# Substitutions in a minibinder against glutaredoxin

The target is glutaredoxin from Actinomycetes.

Target sequence: MTHAEAVRAAAGGAVVVYWRKGCPFTARSRLVLGSRAREAVWVDVWADPDASAYVRSVDGGDEVVPTVVIGGRPHTNPSPRVVARALAARRR

Starting binder sequence: NDDPYSEAELREFDRKFNEFLANGGFARAGRLRRRLKALGKKVPRSSPAYRALRREAEAEASRADRAFEALFN

This is the structural model for those sequences.
């Protein structure tokens, strides 16, 4: 999904995960989420320059992933449990 | 019940994750990514040298991810 599409999804309450391949903490979060990973919107910062720029803007200039938008607010490298709880809360 | 995780499951996961990190499981992916960033400051991303290094960096990133995932079947 593109960054533009993800911004609209986040406005609708979606959980958005900014990620890249080979990121240890992204790999950690993806595996902890398991099948529930499909409930989040995933934006590849390697594929989308606007996503990279957004992440750098919220993380003090560095491209820190994962960065997860929950309730429209960005969270830098949140624990996978925080993300899982946000996804569960949306389902209720 | 929509609670996704037991505390025991998360501790075991984190133990494996920390061990994989300490053994350098993502080290080469990190080095290649840093080299790619440095090259991008010198040449356009469309250049053959940049594209070649990017392919190598992505391939290693994918290998590292698969190696980590293999710890969990």
């Amino acid at each position: 999904m593109t960054h533009a599409e993800a911004v609209r999804a986040a406005a609708g309450g979606a959980v958005v995960v900014y990620w890249r391949k080979g990121c240890p903490f992204t790999a950690r979060s993806r595996l902890v989420l398991g099948s529930r990973a499909r409930e989040a919107v995933w934006v590849d910062v390697w594929a989308d320059p606007d996503a990279s720029a957004y992440v750098r803007s919220v993380d003090g200039g560095d491209e820190v992933v994962p960065t997860v938008v929950i309730g429209g607010r960005p969270h830098t490298n949140p624990s996978p449990r925080v993300v899982a709880r946000a996804l569960a809360a949306r389902r209720r | 019940n929509d609670d996704p995780y037991s505390e025991a499951e998360l501790r075991e996961f984190d133990r494996k994750f920390n061990e994989f990190l300490a053994n350098g499981g993502f080290a080469r992916a990190g080095r290649l990514r840093r080299r790619l960033k440095a090259l991008g400051k010198k040449v356009p991303r469309s250049s053959p040298a940049y594209r070649a290094l990017r392919r190598e960096a992505e391939a290693e990133a994918s290998r590292a991810d698969r190696a980590f995932e293999a710890l969990f079947n």

All structures and binding outcomes here are computed predictions, with no laboratory measurement behind them.

## The binder's N-terminal loop and first helix

Step 1. The starting binder is the first template, the design against which variants are compared. Its Pro4 has no steady target contact, while its Asp14 forms a salt bridge with target Arg28. Suppose P4E and D14A were present: would it become a poorer binder?

Result: Yes, it is predicted to be far poorer. The variant cannot be placed on the target with confidence. Losing the salt bridge is a plausible cause, but replacing proline may also loosen the loop, and this step cannot separate the two.

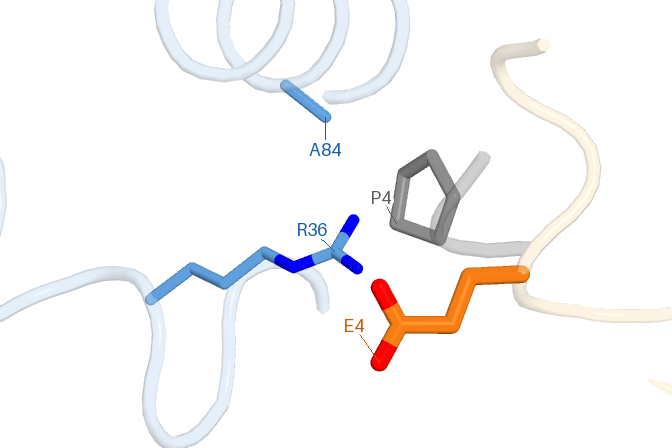
P4E laid onto the template's pose near target Arg36 and Ala84, with the old side chain gray, the new one orange and target residues blue. Each close-up shows one of several predicted models, with close polar atoms joined by dashes; the description keeps to bonds found in a majority of the models.

Step 2. Binder Asp2, in the N-terminal loop, makes a backbone hydrogen bond to target Arg36 and a salt bridge with target Arg91. What does D2E do to binding?

Result: Nothing notable; predicted binding holds steady and the template stays. Glu2 only grazes target Arg36, which suggests that the aspartate's polar links contribute little.

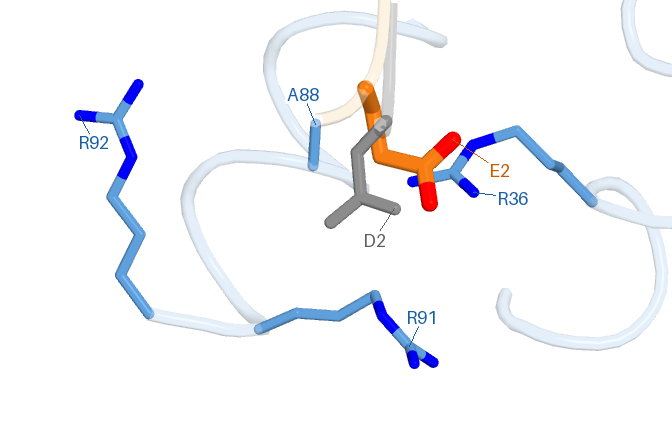
D2E with target Arg36, Ala88, Arg91 and Arg92.

## Around target Trp46 and Val32

Step 3. Leu36, in the binder's second helix, just brushes target Trp46. How does L36F affect recognition of the target?

Result: Modelled recognition looks essentially the same, so Leu36 stays. Phe36 rests against the tryptophan. Elsewhere, binder Asp2 and Asp3 gain salt bridges to target arginines, while Asp2 loses its hydrogen bond to target Arg36. Added contacts need not mean a better design.

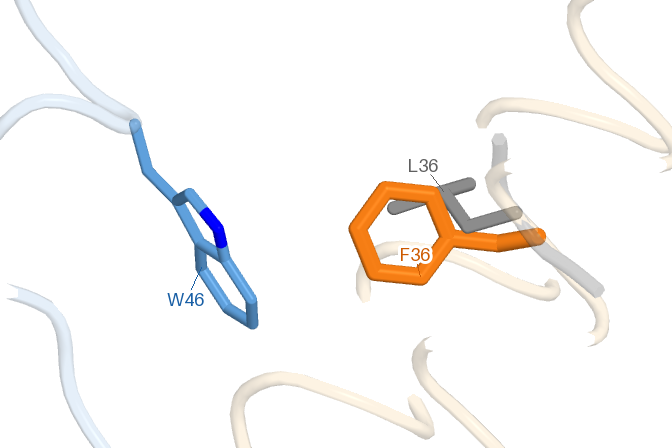
L36F beside target Trp46.

Step 4. Arg54, in the binder's third helix, donates a hydrogen bond to the backbone of target Trp46. Does R54L reduce affinity?

Result: No, it raises predicted affinity, and this variant becomes the template. Leu54 lies against Trp46, although binder Arg33 loses a salt bridge with target Glu63. Nonpolar contact with the tryptophan probably suits this position better than a hydrogen bond from a long, flexible side chain.

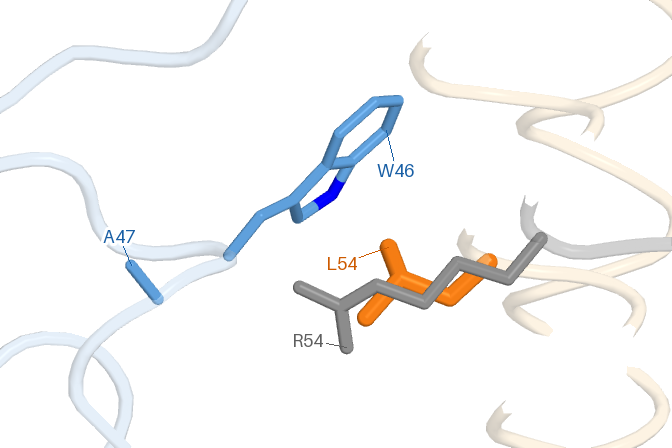
R54L with target Trp46 and Ala47.

Step 5. Phe13, in the binder's first helix, sits against target Val32. Does F13I weaken or strengthen the binder's grip?

Result: It strengthens the predicted grip, and Ile13 joins the template. Isoleucine also meets Val32, while binder Glu69 loses a salt bridge with target Arg30. These contacts do not explain the gain, though a compact branched side chain may fit more easily than a ring.

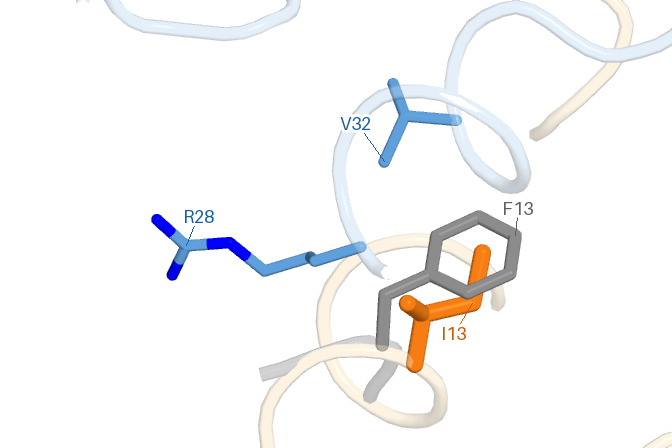
F13I with target Arg28 and Val32.

## Target Arg20 to Arg30 and nearby loops

Step 6. Binder Arg33 leans on target Trp46 and Arg20, despite sharing the latter's positive charge. One turn along the second helix, binder Lys37 forms a salt bridge with target Asp62. Suppose R33L and K37R were present: would binding be poorer?

Result: Yes, it is predicted to be poorer, and neither is kept. Leu33 retains the packing. Arg37 gives up the salt bridge, hydrogen-bonds to the backbone of target Glu63 and brings its own charge near target Arg20. Binder Leu36 also loses its packing with target Trp46, and binder Arg45 its salt bridge with Glu63. Poorer charge pairing may be responsible, but neither substitution can be singled out.

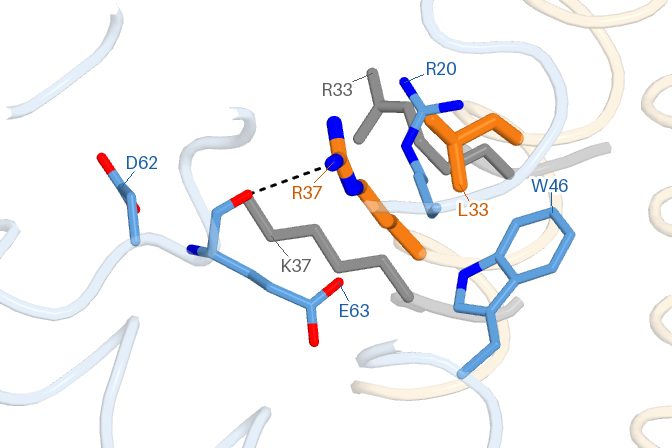
R33L and K37R with target Arg20, Trp46, Asp62 and Glu63.

Step 7. Glu69, in the binder's third helix, now makes only glancing contact with target Arg30. What does E69T do to binding?

Result: Predicted binding holds steady, and the template keeps Glu69. Thr69 has no lasting target contact, so the glutamate's light touch seems dispensable.

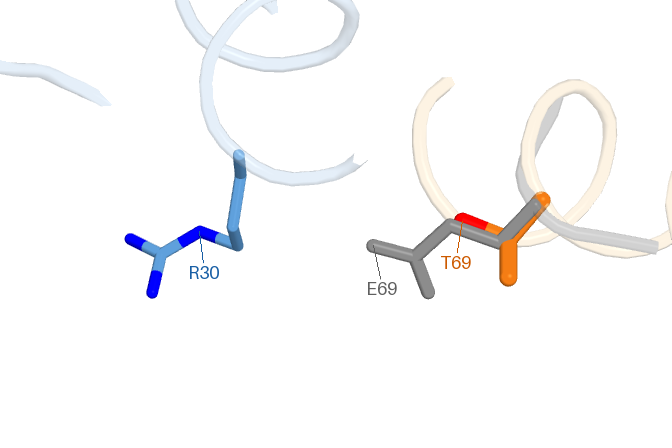
E69T near target Arg30.

Step 8. Ala61, midway along the binder's third helix, nestles against target Lys21 and Trp46. What is the effect of A61G on recognition?

Result: Predicted recognition improves, and Gly61 enters the template. Glycine only skims target Lys21 and Gly22, but binder Glu58 now settles against Lys21. Although glycine usually costs helix stability, removing the methyl group may let this helix sit more comfortably against the target loop.

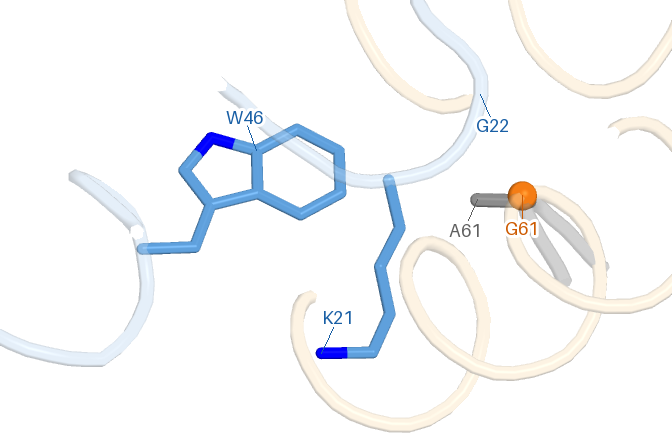
A61G with target Lys21, Gly22 and Trp46.

Step 9. The neighbouring binder residue, Ser62, scarcely reaches target Lys21. Does S62E loosen or tighten the grip?

Result: Neither; the modelled grip is essentially unchanged, and Ser62 stays. Glu62 lies along Lys21, but the opposite charges form no salt bridge, which may be why the longer side chain adds little.

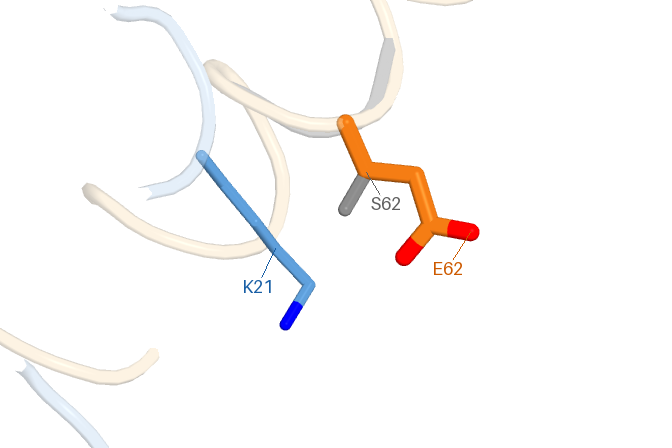
S62E beside target Lys21.

Step 10. Phe17, in the binder's first helix, covers target Pro24, Phe25 and Arg28. Suppose F17D were present: would this be a poorer binder?

Result: Yes, a poorer one is predicted, so Phe17 remains. Asp17 touches Arg28 and forms a salt bridge with it, but leaves Pro24 and Phe25. Elsewhere, binder Asp3 gains a salt bridge with target Arg81, and binder Arg45 loses a hydrogen bond to target Ser52. The new charge pairs apparently cannot replace the ring's nonpolar contact.

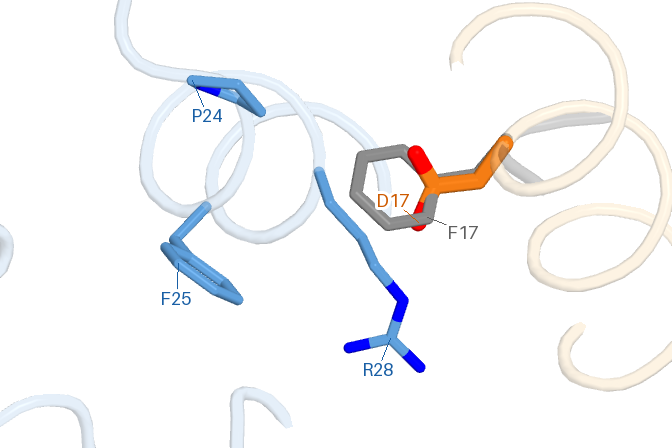
F17D with target Pro24, Phe25 and Arg28.

Step 11. Binder Arg33 still lies against target Trp46 and the like-charged target Arg20. What does R33F do to binding?

Result: It weakens predicted binding, and Arg33 is retained. Phe33 touches the same residues without the charge repulsion, so the contacts do not explain the loss. Together with step 6, this hints that a nonpolar side chain is ill suited to a site near the target's acidic Asp62 and Glu63.

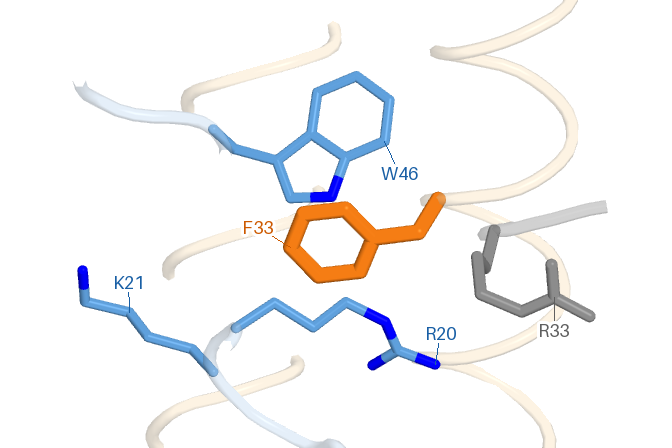
R33F with target Arg20, Lys21 and Trp46.

Step 12. Binder Ser62 remains in faint contact with target Lys21. How does S62A affect recognition?

Result: Computed recognition looks essentially the same, and the template is unchanged. Ala62 touches Lys21 just as lightly, while binder Glu58 loses its packing there. With serine, glutamate and alanine faring alike, position 62 appears tolerant.

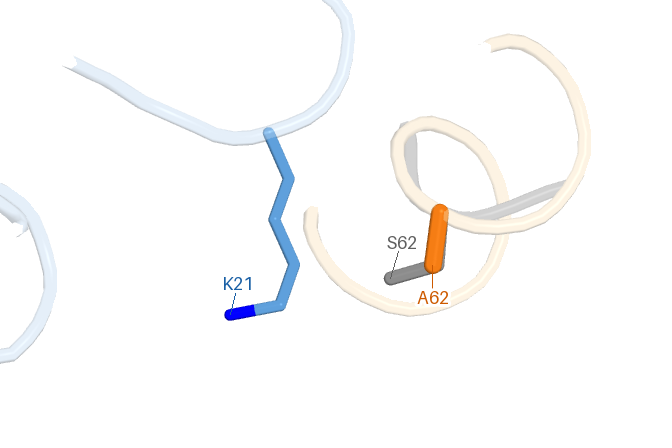
S62A beside target Lys21.

## The target's Val32 patch and Trp46 loop

Step 13. Binder Asp3 grazes target Arg81, and binder Leu54 rests on target Trp46. Do D3L and L54V together reduce affinity?

Result: No, they raise predicted affinity greatly, and both enter the template. Leu3 tucks among target Val32, Leu33, Arg81 and Ala84, while Val54 keeps the Trp46 contact. Binder Asp2 now meets target Ala84 and Arg85, and binder Pro4 meets target Leu33, though binder Arg45 loses its hydrogen bond to target Ser52. A hydrophobic anchor for the N-terminal loop is a plausible explanation, but neither substitution is tested alone.

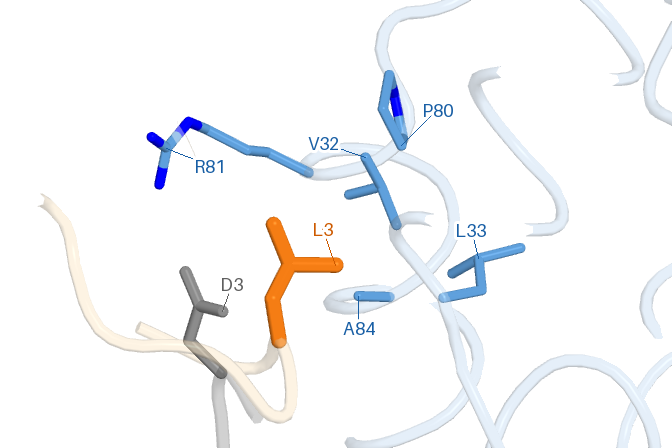
D3L with target Val32, Leu33, Pro80, Arg81 and Ala84.

Step 14. Tyr5, in the same binder loop, lies against target Val32. Does Y5S weaken or strengthen the grip?

Result: It weakens the predicted grip, so Tyr5 stays. Ser5 makes no steady target contact, and its neighbours slip too: binder Asp2 leaves target Arg85, binder Leu3 leaves target Val32, and binder Pro4 leaves target Leu33. The ring probably helps seat the whole loop.

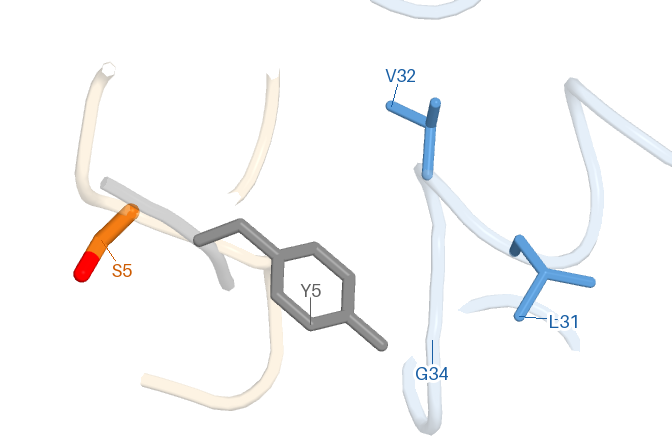
Y5S with target Leu31, Val32 and Gly34.

Step 15. In the third helix, binder Ala57 sits against target Trp46, and binder Gly61 skims target Lys21 and Gly22. Suppose A57V and G61A were present: would binding be poorer?

Result: Yes, it is predicted to be far poorer, and both are dropped. Val57 meets Trp46 and Ala61 meets Lys21, but binder Arg33 and Lys37 lose their salt bridges with target Asp62. Arg33 also loses its hydrogen bond to the backbone of target Glu63. Added bulk may shift the helices against the target. Step 8 suggests that Ala61 contributes, while the share of Val57 is unknown.

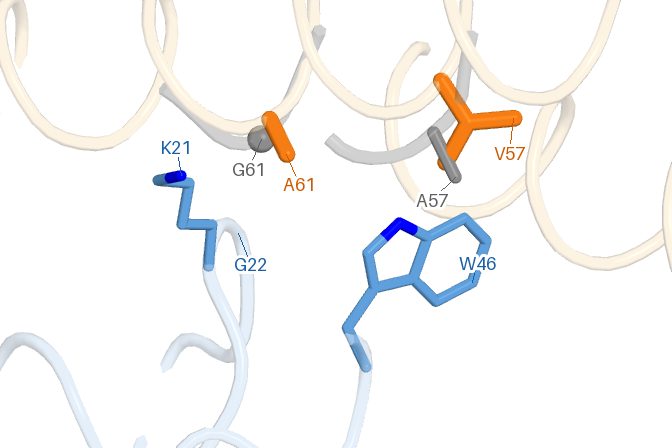
G61A and A57V with target Lys21, Gly22 and Trp46.

## The target helix bearing Arg28

Step 16. Binder Phe17 contacts target Pro24 and Arg28. Arg45, in a binder loop, pairs with target Glu63 while pressing against the like-charged target Arg56. What do F17Y and R45P do to binding?

Result: Nothing notable is predicted, and the template stays. Tyr17 keeps the ring's contacts and adds a hydrogen bond to the backbone of target Pro24. Pro45 has no steady partner, while binder Tyr50 gains a hydrogen bond to target Arg56. The substitutions may each be neutral, or their effects may cancel.

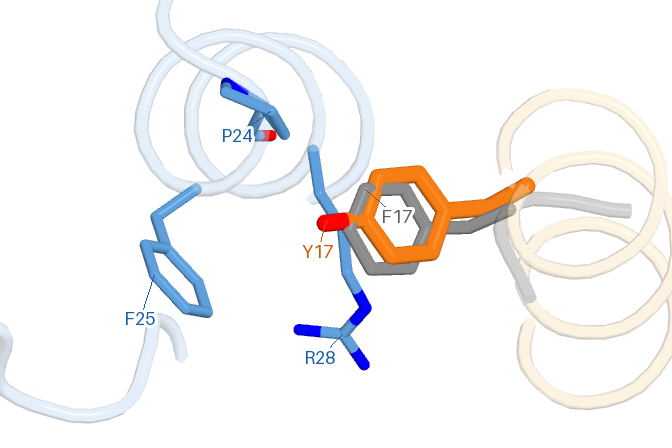
F17Y with target Pro24, Phe25 and Arg28.

Step 17. Binder Asp14 still forms its salt bridge with target Arg28. What is the effect of D14K on recognition?

Result: Predicted recognition suffers severely, and Asp14 stays. No reliable bound arrangement emerges, probably because lysine turns attraction to Arg28 into repulsion. This single substitution also supports the idea that losing Asp14 matters in step 1.

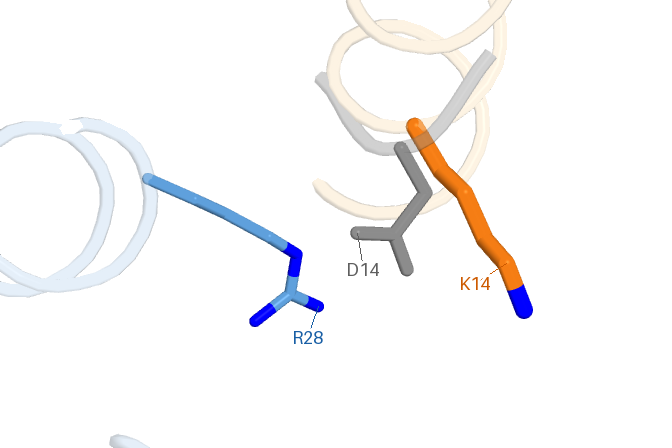
D14K laid onto the template's pose beside target Arg28.

Step 18. Binder Ser62 lightly touches target Lys21, and binder Phe68, further along the third helix, spans target Ala27, Arg28 and Leu31. Do S62E and F68I reduce affinity?

Result: No, predicted affinity stays about the same, and neither is carried forward. Glu62 again lies along Lys21, while Ile68 reaches only Leu31. Binder Leu10 and Ile13 lose packing with target Val32, and Ile13 also with target Leu31. New contacts, of binder Pro4 with target Arg36 and binder Tyr5 with target Gly34, may compensate.

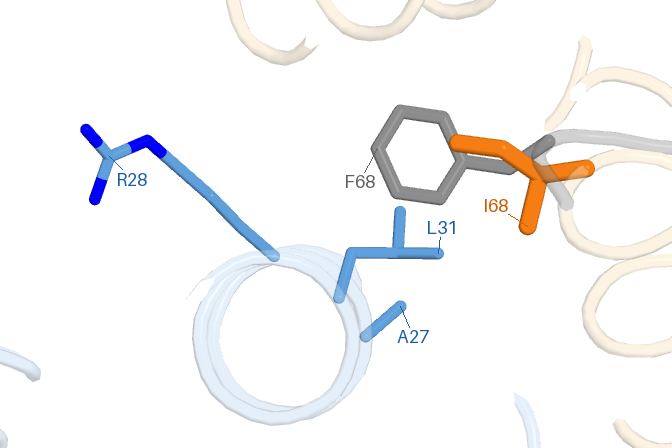
F68I with target Ala27, Arg28 and Leu31.

## The whole interface

The best design overall is the template from step 13, which differs from the start by D3L, F13I, R54V and A61G. It is predicted to bind far better than the starting binder, and its interface is modelled with confidence.

Final sequence: NDLPYSEAELREIDRKFNEFLANGGFARAGRLRRRLKALGKKVPRSSPAYRALVREAEAEGSRADRAFEALFN

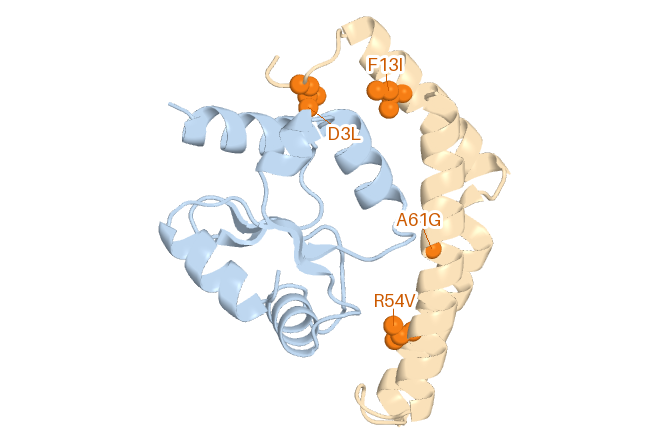
The final complex, with the target pale blue, the binder pale orange and the side chains that differ from the start as orange spheres.

Along the target helix running from Pro24 to Leu33, the predictions favor a salt bridge flanked by nonpolar contacts. Binder position 14 needs an acidic side chain facing target Arg28, position 17 an aromatic ring over target Pro24, and position 13 does better with isoleucine than phenylalanine. In the binder's N-terminal loop, the favored design sets Leu3 and Tyr5 against the patch around target Val32.

Near target Trp46 and Lys21, the predictions favor a modest aliphatic side chain at binder position 54 and glycine at 61, with Ala57 left small. Binder Arg33 and Lys37 are best kept as partners for target Asp62. Binder positions 2, 36, 62 and 69 tolerate the substitutions tried, as do 45 and 68 within paired changes.

The predictions argue against removing or reversing the charge at binder position 14, trading the rings at 5 or 17 for small polar groups, making 33 nonpolar, and enlarging 57 and 61 together.